Mutating a minibinder against a putative Streptomyces endonuclease

The target was a putative restriction endonuclease domain-containing protein from Streptomyces.

Target sequence: MNVTGEARLFIPDIAVVDRAAVPRGTLAAPLDAALLLGEIVSPFNRAADRILKPALYAQAKVPAYWRVEMEPDLCVVVHELDGDTYREAAAITGKASVDVAGEFTVELDLDAVRRELEG

Starting binder sequence: MRFRLRIVNPEKLRRMSEEEVRRYLERRFPGLDFEVRIDPEGNIAVLAYPEEPGPRDLYVFASLRGNRPEFLILVPER

This is the structural model for those sequences.
């Protein structure tokens, strides 16, 4: 689901959710069904949104939150839920295999991703 | 289950209809089905899921907001 909350639309840049939580005919799921939420940092993001969104995700007990920084270098900052807040578990700039909540892994090759954008 | 992070340059997508975006993504990322919505402001939301059912299917959402130069998506490792 790319949308949370009925009064405001919170559209994460990336989400991985349980299939069972996605109602037929909609692109909507409860926030607490997400296993991973990711946000790309840009000049477009307000500072409050960068603080508010992770706090809401942690409150919903989403087990993993990624902050993706595109400049100066492509970097994936991996956060894991620790009680009611996130802790930074890794800051990845090259190759890594990242386990998410014991449910899946993501193979990162950030040099390859950067090259894919340029080609 | 394994995924890989991929990236799409969105300039072409902003001129496409929902159906055109879906077809483009299906060609680019074989093995996935996509549902695409474009809101009145032009933001693109994408739900991706494997064509092959698994014991625990996971859906991947990806979105493009505003004039961002990049669109990140997680795809299953082929």
């Amino acid at each position: 689901m790319n949308v949370t909350g009925e009064a405001r639309l919170f559209i994460p840049d990336i989400a991985v959710v349980d299939r069972a939580a996605v109602p037929r005919g909609t692109l909507a799921a409860p926030l607490d069904a997400a296993l991973l939420l990711g946000e790309i940092v840009s000049p477009f993001n307000r500072a409050a949104d960068r603080i508010l969104k992770p706090a809401l995700y942690a409150q919903a007990k989403v087990p993993a939150y990624w902050r993706v920084e595109m400049e100066p270098d492509l970097c994936v900052v991996v956060h894991e839920l620790d009680g009611d807040t996130y802790r930074e578990a890794a800051a990845i700039t090259g190759k890594a295999s990242v386990d998410v909540a014991g449910e899946f892994t993501v193979e990162l090759d950030l040099d390859a991703v950067r090259r894919e954008l340029e080609g | 289950m394994r995924f890989r992070l991929r990236i799409v340059n969105p300039e072409k997508l902003r001129r496409m209809s929902e159906e055109e975006v879906r077809r483009y993504l299906e060609r680019r990322f074989p093995g996935l089905d996509f549902e695409v919505r474009i809101d009145p402001e032009g933001n693109i939301a994408v739900l991706a899921y494997p064509e092959e059912p698994g014991p625990r299917d996971l859906y991947v959402f990806a979105s493009l907001r505003g004039n961002r130069p990049e669109f990140l998506i997680l795809v299953p490792e082929r």

All structures and binding changes reflect a computational model's view of each variant's interface, not measurements.

The M1Q/F61R/A62L variant was predicted to be a weaker binder than the starting design, which remained the template. The binder's Phe61, on strand 4, had rested against target Met1, Ala15, Val17, Val22 and Leu27. Arginine left that nonpolar patch for target Ile11, and the strand lost backbone hydrogen bonds to target Ala15 and Asp13. This probably mattered most, since contacts at the other mutated positions were unchanged.

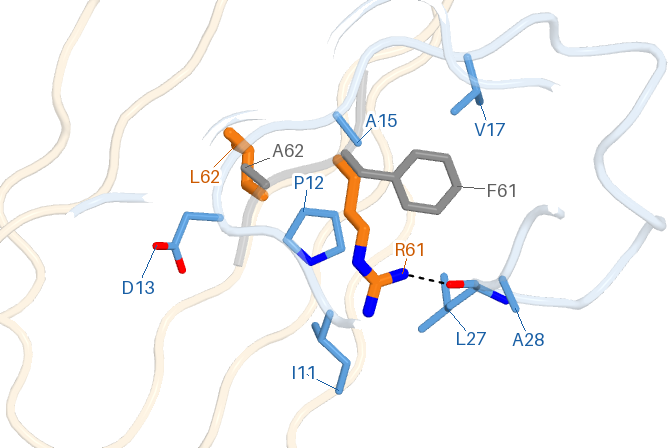
F61R and A62L near target Ile11, Asp13 and Ala15, with old side chains gray, new ones orange and target residues blue. Throughout, dashed lines are the polar contacts of just the one model drawn; some don't hold up in repeat predictions, and the text doesn't count them.

When N67Y/E70N/L72F was applied, modelled binding persisted essentially unchanged, so the template stayed. On binder strand 5, Phe72 kept leucine's contacts with target Ile14, Ile40 and Val68 and added Met70 and Leu74, suggesting room for a larger hydrophobic group. In the preceding binder loop, Tyr67 reached target Phe44, while Asn70 drew back from target Ile40 and Met70.

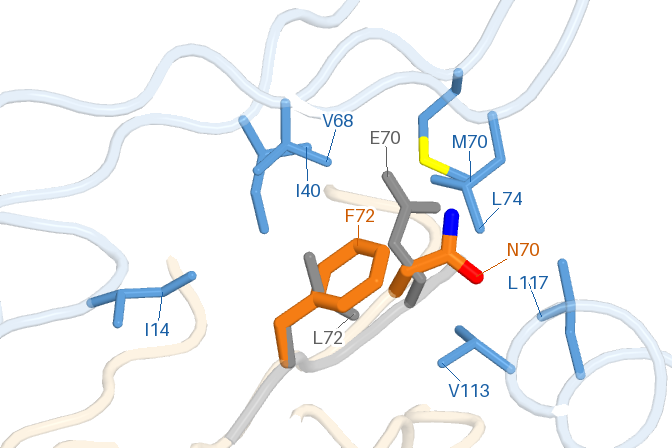
L72F and E70N near target Ile14, Ile40, Val68 and Met70.

With F3W/F61Y/L72D, the binder was predicted to bind far less tightly. It could not be placed reliably on the target, so no new contacts explained the loss. A carboxylate in the hydrophobic site of binder Leu72 was a plausible cause, although tryptophan might also have fitted poorly where binder Phe3 had met target Phe104 and Val106.

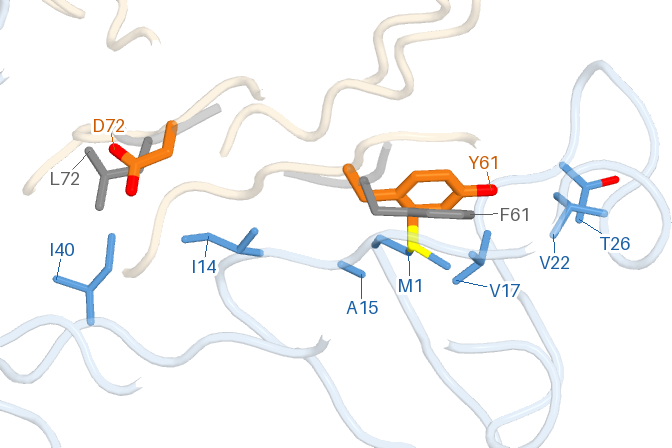
F61Y and L72D with target Ile14, Ala15, Val17 and Ile40.

For N9D/V46L/L72Q, computed binding was far weaker than the template's. Binder Gln72 held on to target Ile40 but lost Ile14 and Val68. Binder positions 9 and 46 at most grazed the target, so I suspected the polar amide in a greasy site.

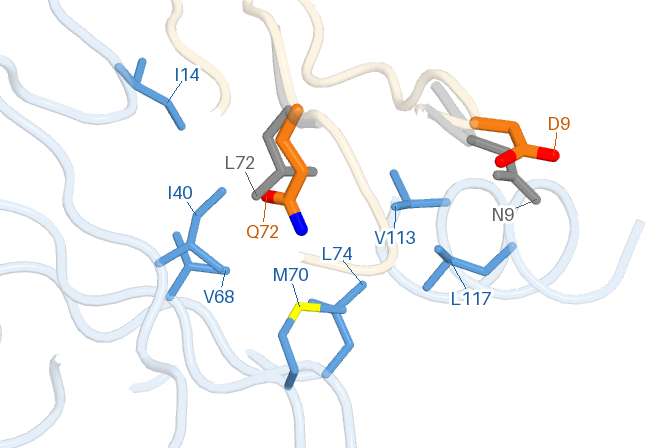
L72Q and N9D with target Ile14, Ile40, Val68 and Leu117.

The I7V/N67E/R68H variant was a stronger binder in the prediction and became the template. On binder strand 1, the smaller Val7 still lay against target Val113, Glu116 and Leu117 and added a backbone hydrogen bond to Glu116, perhaps by seating closer to that helix. Binder loop residues Glu67 and His68 made no lasting contact, so the old arginine's salt bridge to target Asp13 seemed dispensable.

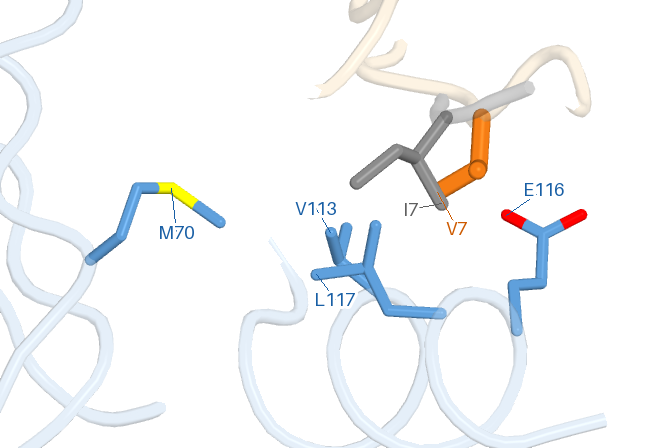
I7V beside target Val113, Glu116 and Leu117.

When Y59E/V60I/F61V was applied to this new template, predicted binding held about level, and the mutations were not kept. Binder Glu59 traded packing against target Val22 for a salt bridge to Arg19, and binder Ile60 remained peripheral. Binder Val61 retained only target Ala15, including the backbone hydrogen bond, which suggested that strand pairing mattered more here than a ring.

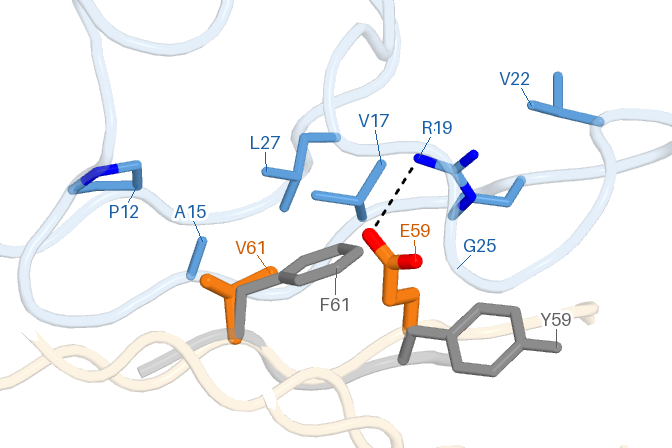
F61V and Y59E near target Ala15, Val17, Arg19 and Val22.

With R28Q/A45P/P55E, the binder appeared in the model to bind less tightly. Gln28, on binder helix 2, gave up arginine's salt bridge to target Glu116. Binder Pro45 touched target Leu27 instead of Met1, and binder Glu55 found no partner. Either the lost charge pair or a proline within strand 3 could have been responsible.

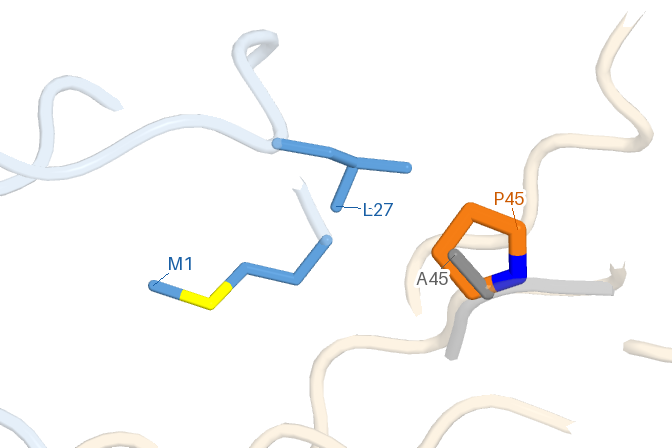
A45P with target Met1 and Leu27.

For L5Q/D39A/L58D, predicted binding fell far below the template's. Leu58, on binder strand 4, had nestled against target Val16, Leu35 and Phe104, and aspartate lost that packing, as one might expect of a charge on a nonpolar surface. Binder Gln5 gained hydrogen bonds but set a polar group against target Leu108 and Val113, while its neighbour Arg6 lost the salt bridge to target Glu116. Binder position 39 stayed off the interface.

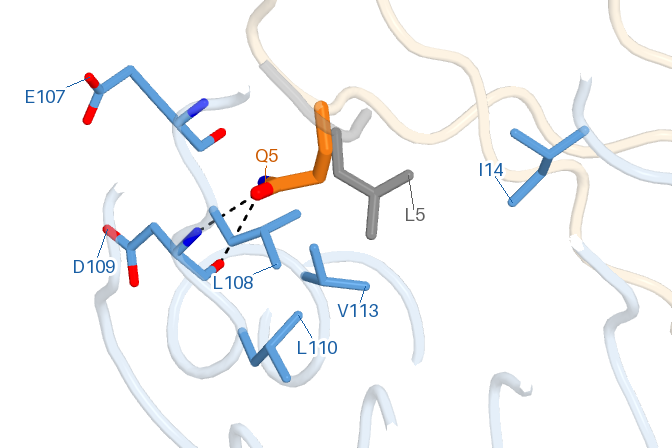
L5Q beside target Glu107, Leu108, Asp109 and Val113.

The R6V/V7Y/F61Y variant was computed to be a weaker binder than the template. Binder Val6 could not form the salt bridge to target Glu116, and binder Tyr7 lost both target Val113 and the backbone bond to Glu116. Binder Tyr61 shed some packing but stayed paired with target Ala15, so strand 1 seemed the likelier source of trouble.

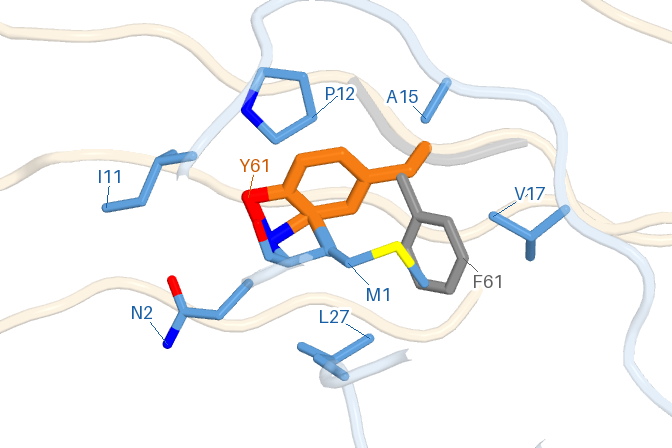
F61Y near target Met1, Pro12 and Ala15.

When R6S/V36L/Y59E was applied, the modelled interaction weakened. Binder Ser6 offered target Glu116 a hydrogen bond in place of a salt bridge, again hinting that positive charge helped there. However, binder Glu59 also lost target Val22, this time without a salt bridge to Arg19. Binder Leu36 lay away from the target.

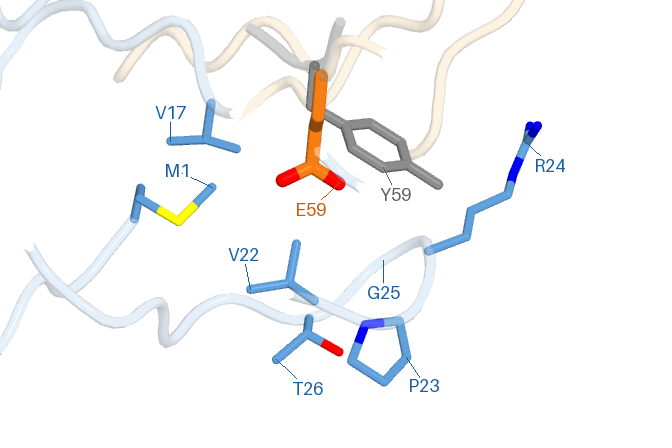
Y59E near target Val17, Val22 and Arg24.

With D57Q/F61H/E70A, the binder was expected to bind about as tightly, and the template stood. Binder Gln57 gained hydrogen bonds to target Arg19, whereas binder Ala70 lost target Met70. Binder His61 covered less of the nonpolar patch than phenylalanine but preserved the backbone bond to target Ala15. Gains and losses may have cancelled.

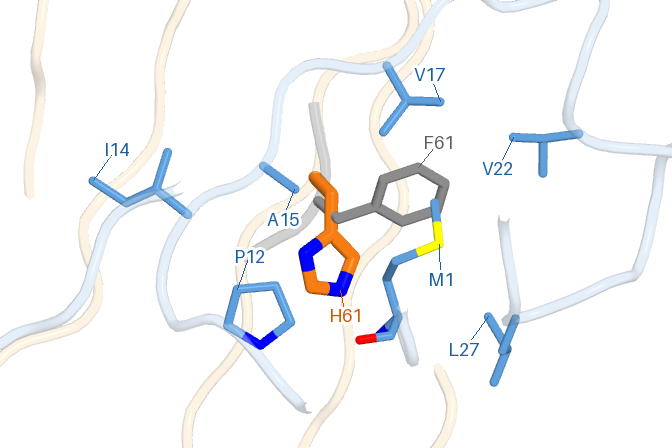
F61H near target Met1, Ala15 and Val17.

For M1R/L58I/L72T, computed binding was much weaker than the template's, though the contacts offered little explanation. Binder Arg1 kept the backbone bond to target Thr105, Ile58 kept leucine's partners, and Thr72 shifted from target Ile40 to Ile14. Another polar residue at binder position 72 fitted the earlier losses, but the new terminal charge or the altered branching at 58 could have contributed.

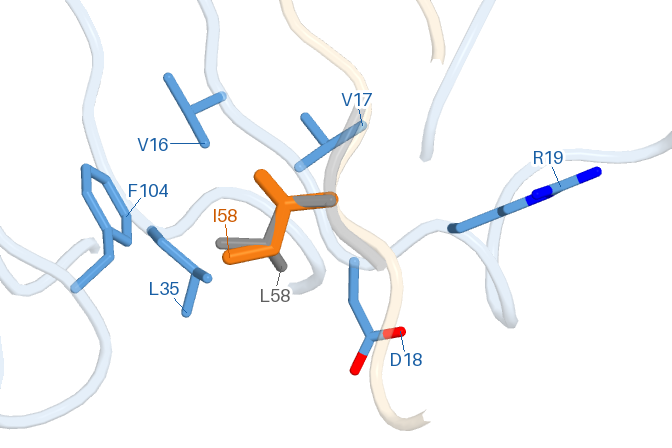
L58I beside target Val16, Leu35 and Phe104.

The A45H/L58F/V60A variant was predicted to be a stronger binder and took over as the template. Binder Phe58 kept target Val16, Leu35 and Phe104 and extended to Val17, Asp18 and Glu103, so the ring probably filled this site more completely. It could not take sole credit, because binder position 45 also moved from target Met1 to Ile11, and position 60 was trimmed at the interface's edge.

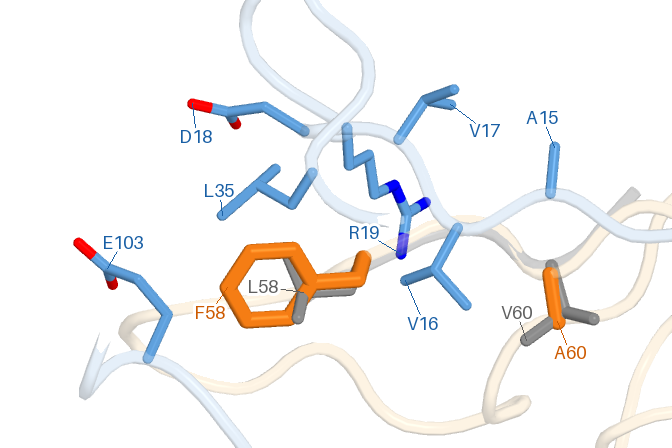
L58F and V60A near target Ala15, Val16, Leu35 and Glu103.

When P53L/F61Y/E70Q was applied, predicted binding remained much the same, and the template was retained. Binder Tyr61 matched phenylalanine's packing and added a hydrogen bond to the backbone of target Met1. Binder Leu53 reached target Arg19, and binder Gln70 kept glutamate's partners. The added contacts were perhaps too exposed to count for much.

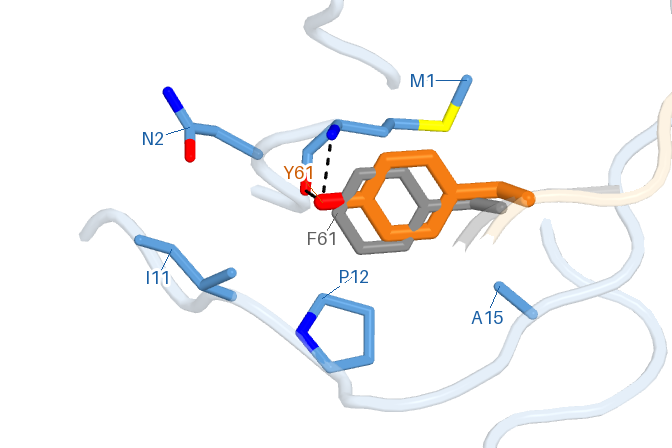
F61Y with target Met1, Pro12 and Ala15.

With V21I/L32S/E70N, the binder appeared in the model to bind more tightly, and these mutations were carried forward. Binder positions 21, on helix 2, and 32, on strand 2, had no stable target contact before or after. Binder Asn70 kept target Met70 but lost Leu117. The contacts did not explain the gain, and E70N had earlier been part of a neutral variant, so an effect on the binder's own fold was possible.

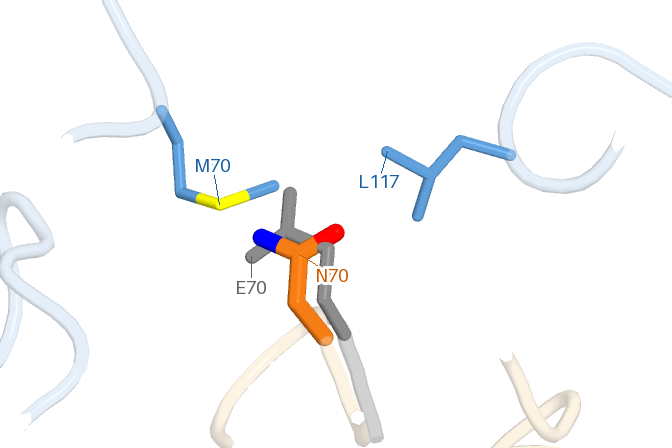
E70N beside target Met70 and Leu117.

For M1L/R4K/A62I, predicted binding was far weaker than that of the updated template. Binder Leu1 kept the backbone bond to target Thr105, and binder Lys4 only brushed target Glu107. The bulkier binder Ile62 met target Ile14, while binder Leu5, Arg65 and Asn70 lost contacts. Crowding may have shifted the binder, though these changes hardly accounted for so large a drop.

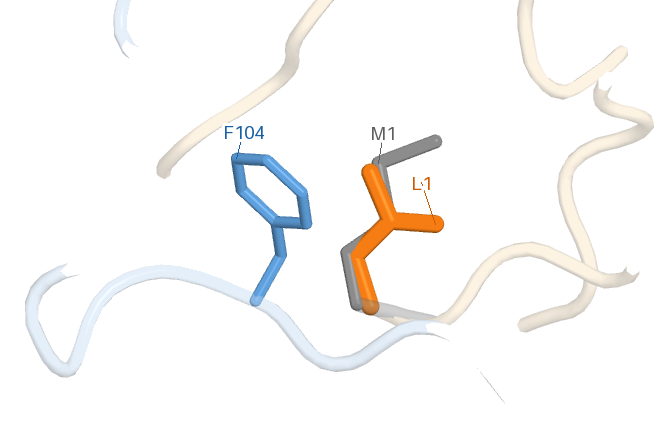
M1L near target Phe104.

The best design overall combined I7V/N67E/R68H, A45H/L58F/V60A and V21I/L32S/E70N. It had a confidently modelled interface and was predicted to bind far better than the start.

Final binder sequence: MRFRLRVVNPEKLRRMSEEEIRRYLERRFPGSDFEVRIDPEGNIHVLAYPEEPGPRDFYAFASLRGEHPNFLILVPER

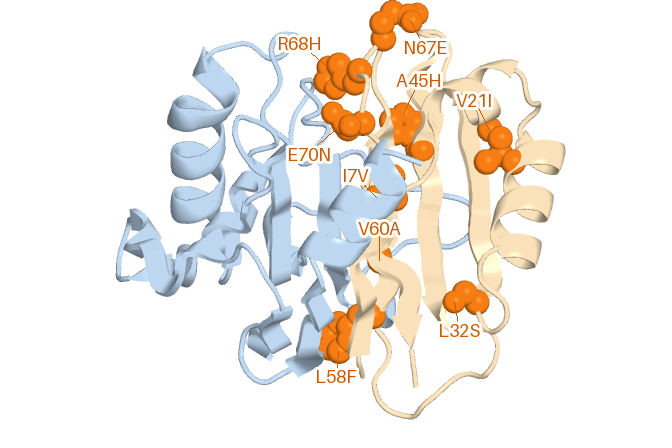
The final complex, with the target pale blue, the binder pale orange and side chains differing from the start as orange spheres.

The predictions favored a binder that paired backbones with two target strands: binder strand 1 with target Thr105 and Glu107, and binder strand 4 with target Asp13, Ala15 and Val17. Around that frame they favored hydrophobic binder residues, namely Phe3, Leu5, a compact Val7, phenylalanine at 58, and leucine or phenylalanine at 72. Binder Arg6 and Arg28 seemed worth keeping opposite target Glu116. Binder position 61 could accept valine, histidine or tyrosine with its backbone pairing intact, and position 70 was also permissive.

The predictions disfavored polar or charged residues at binder positions 5, 58 and 72, arginine at 61, and loss of the positive charges facing target Glu116. Variants that replaced binder Met1, enlarged Ala62 or put proline at 45 also fared worse. Because mutations always came in groups, each of these preferences remained an inference.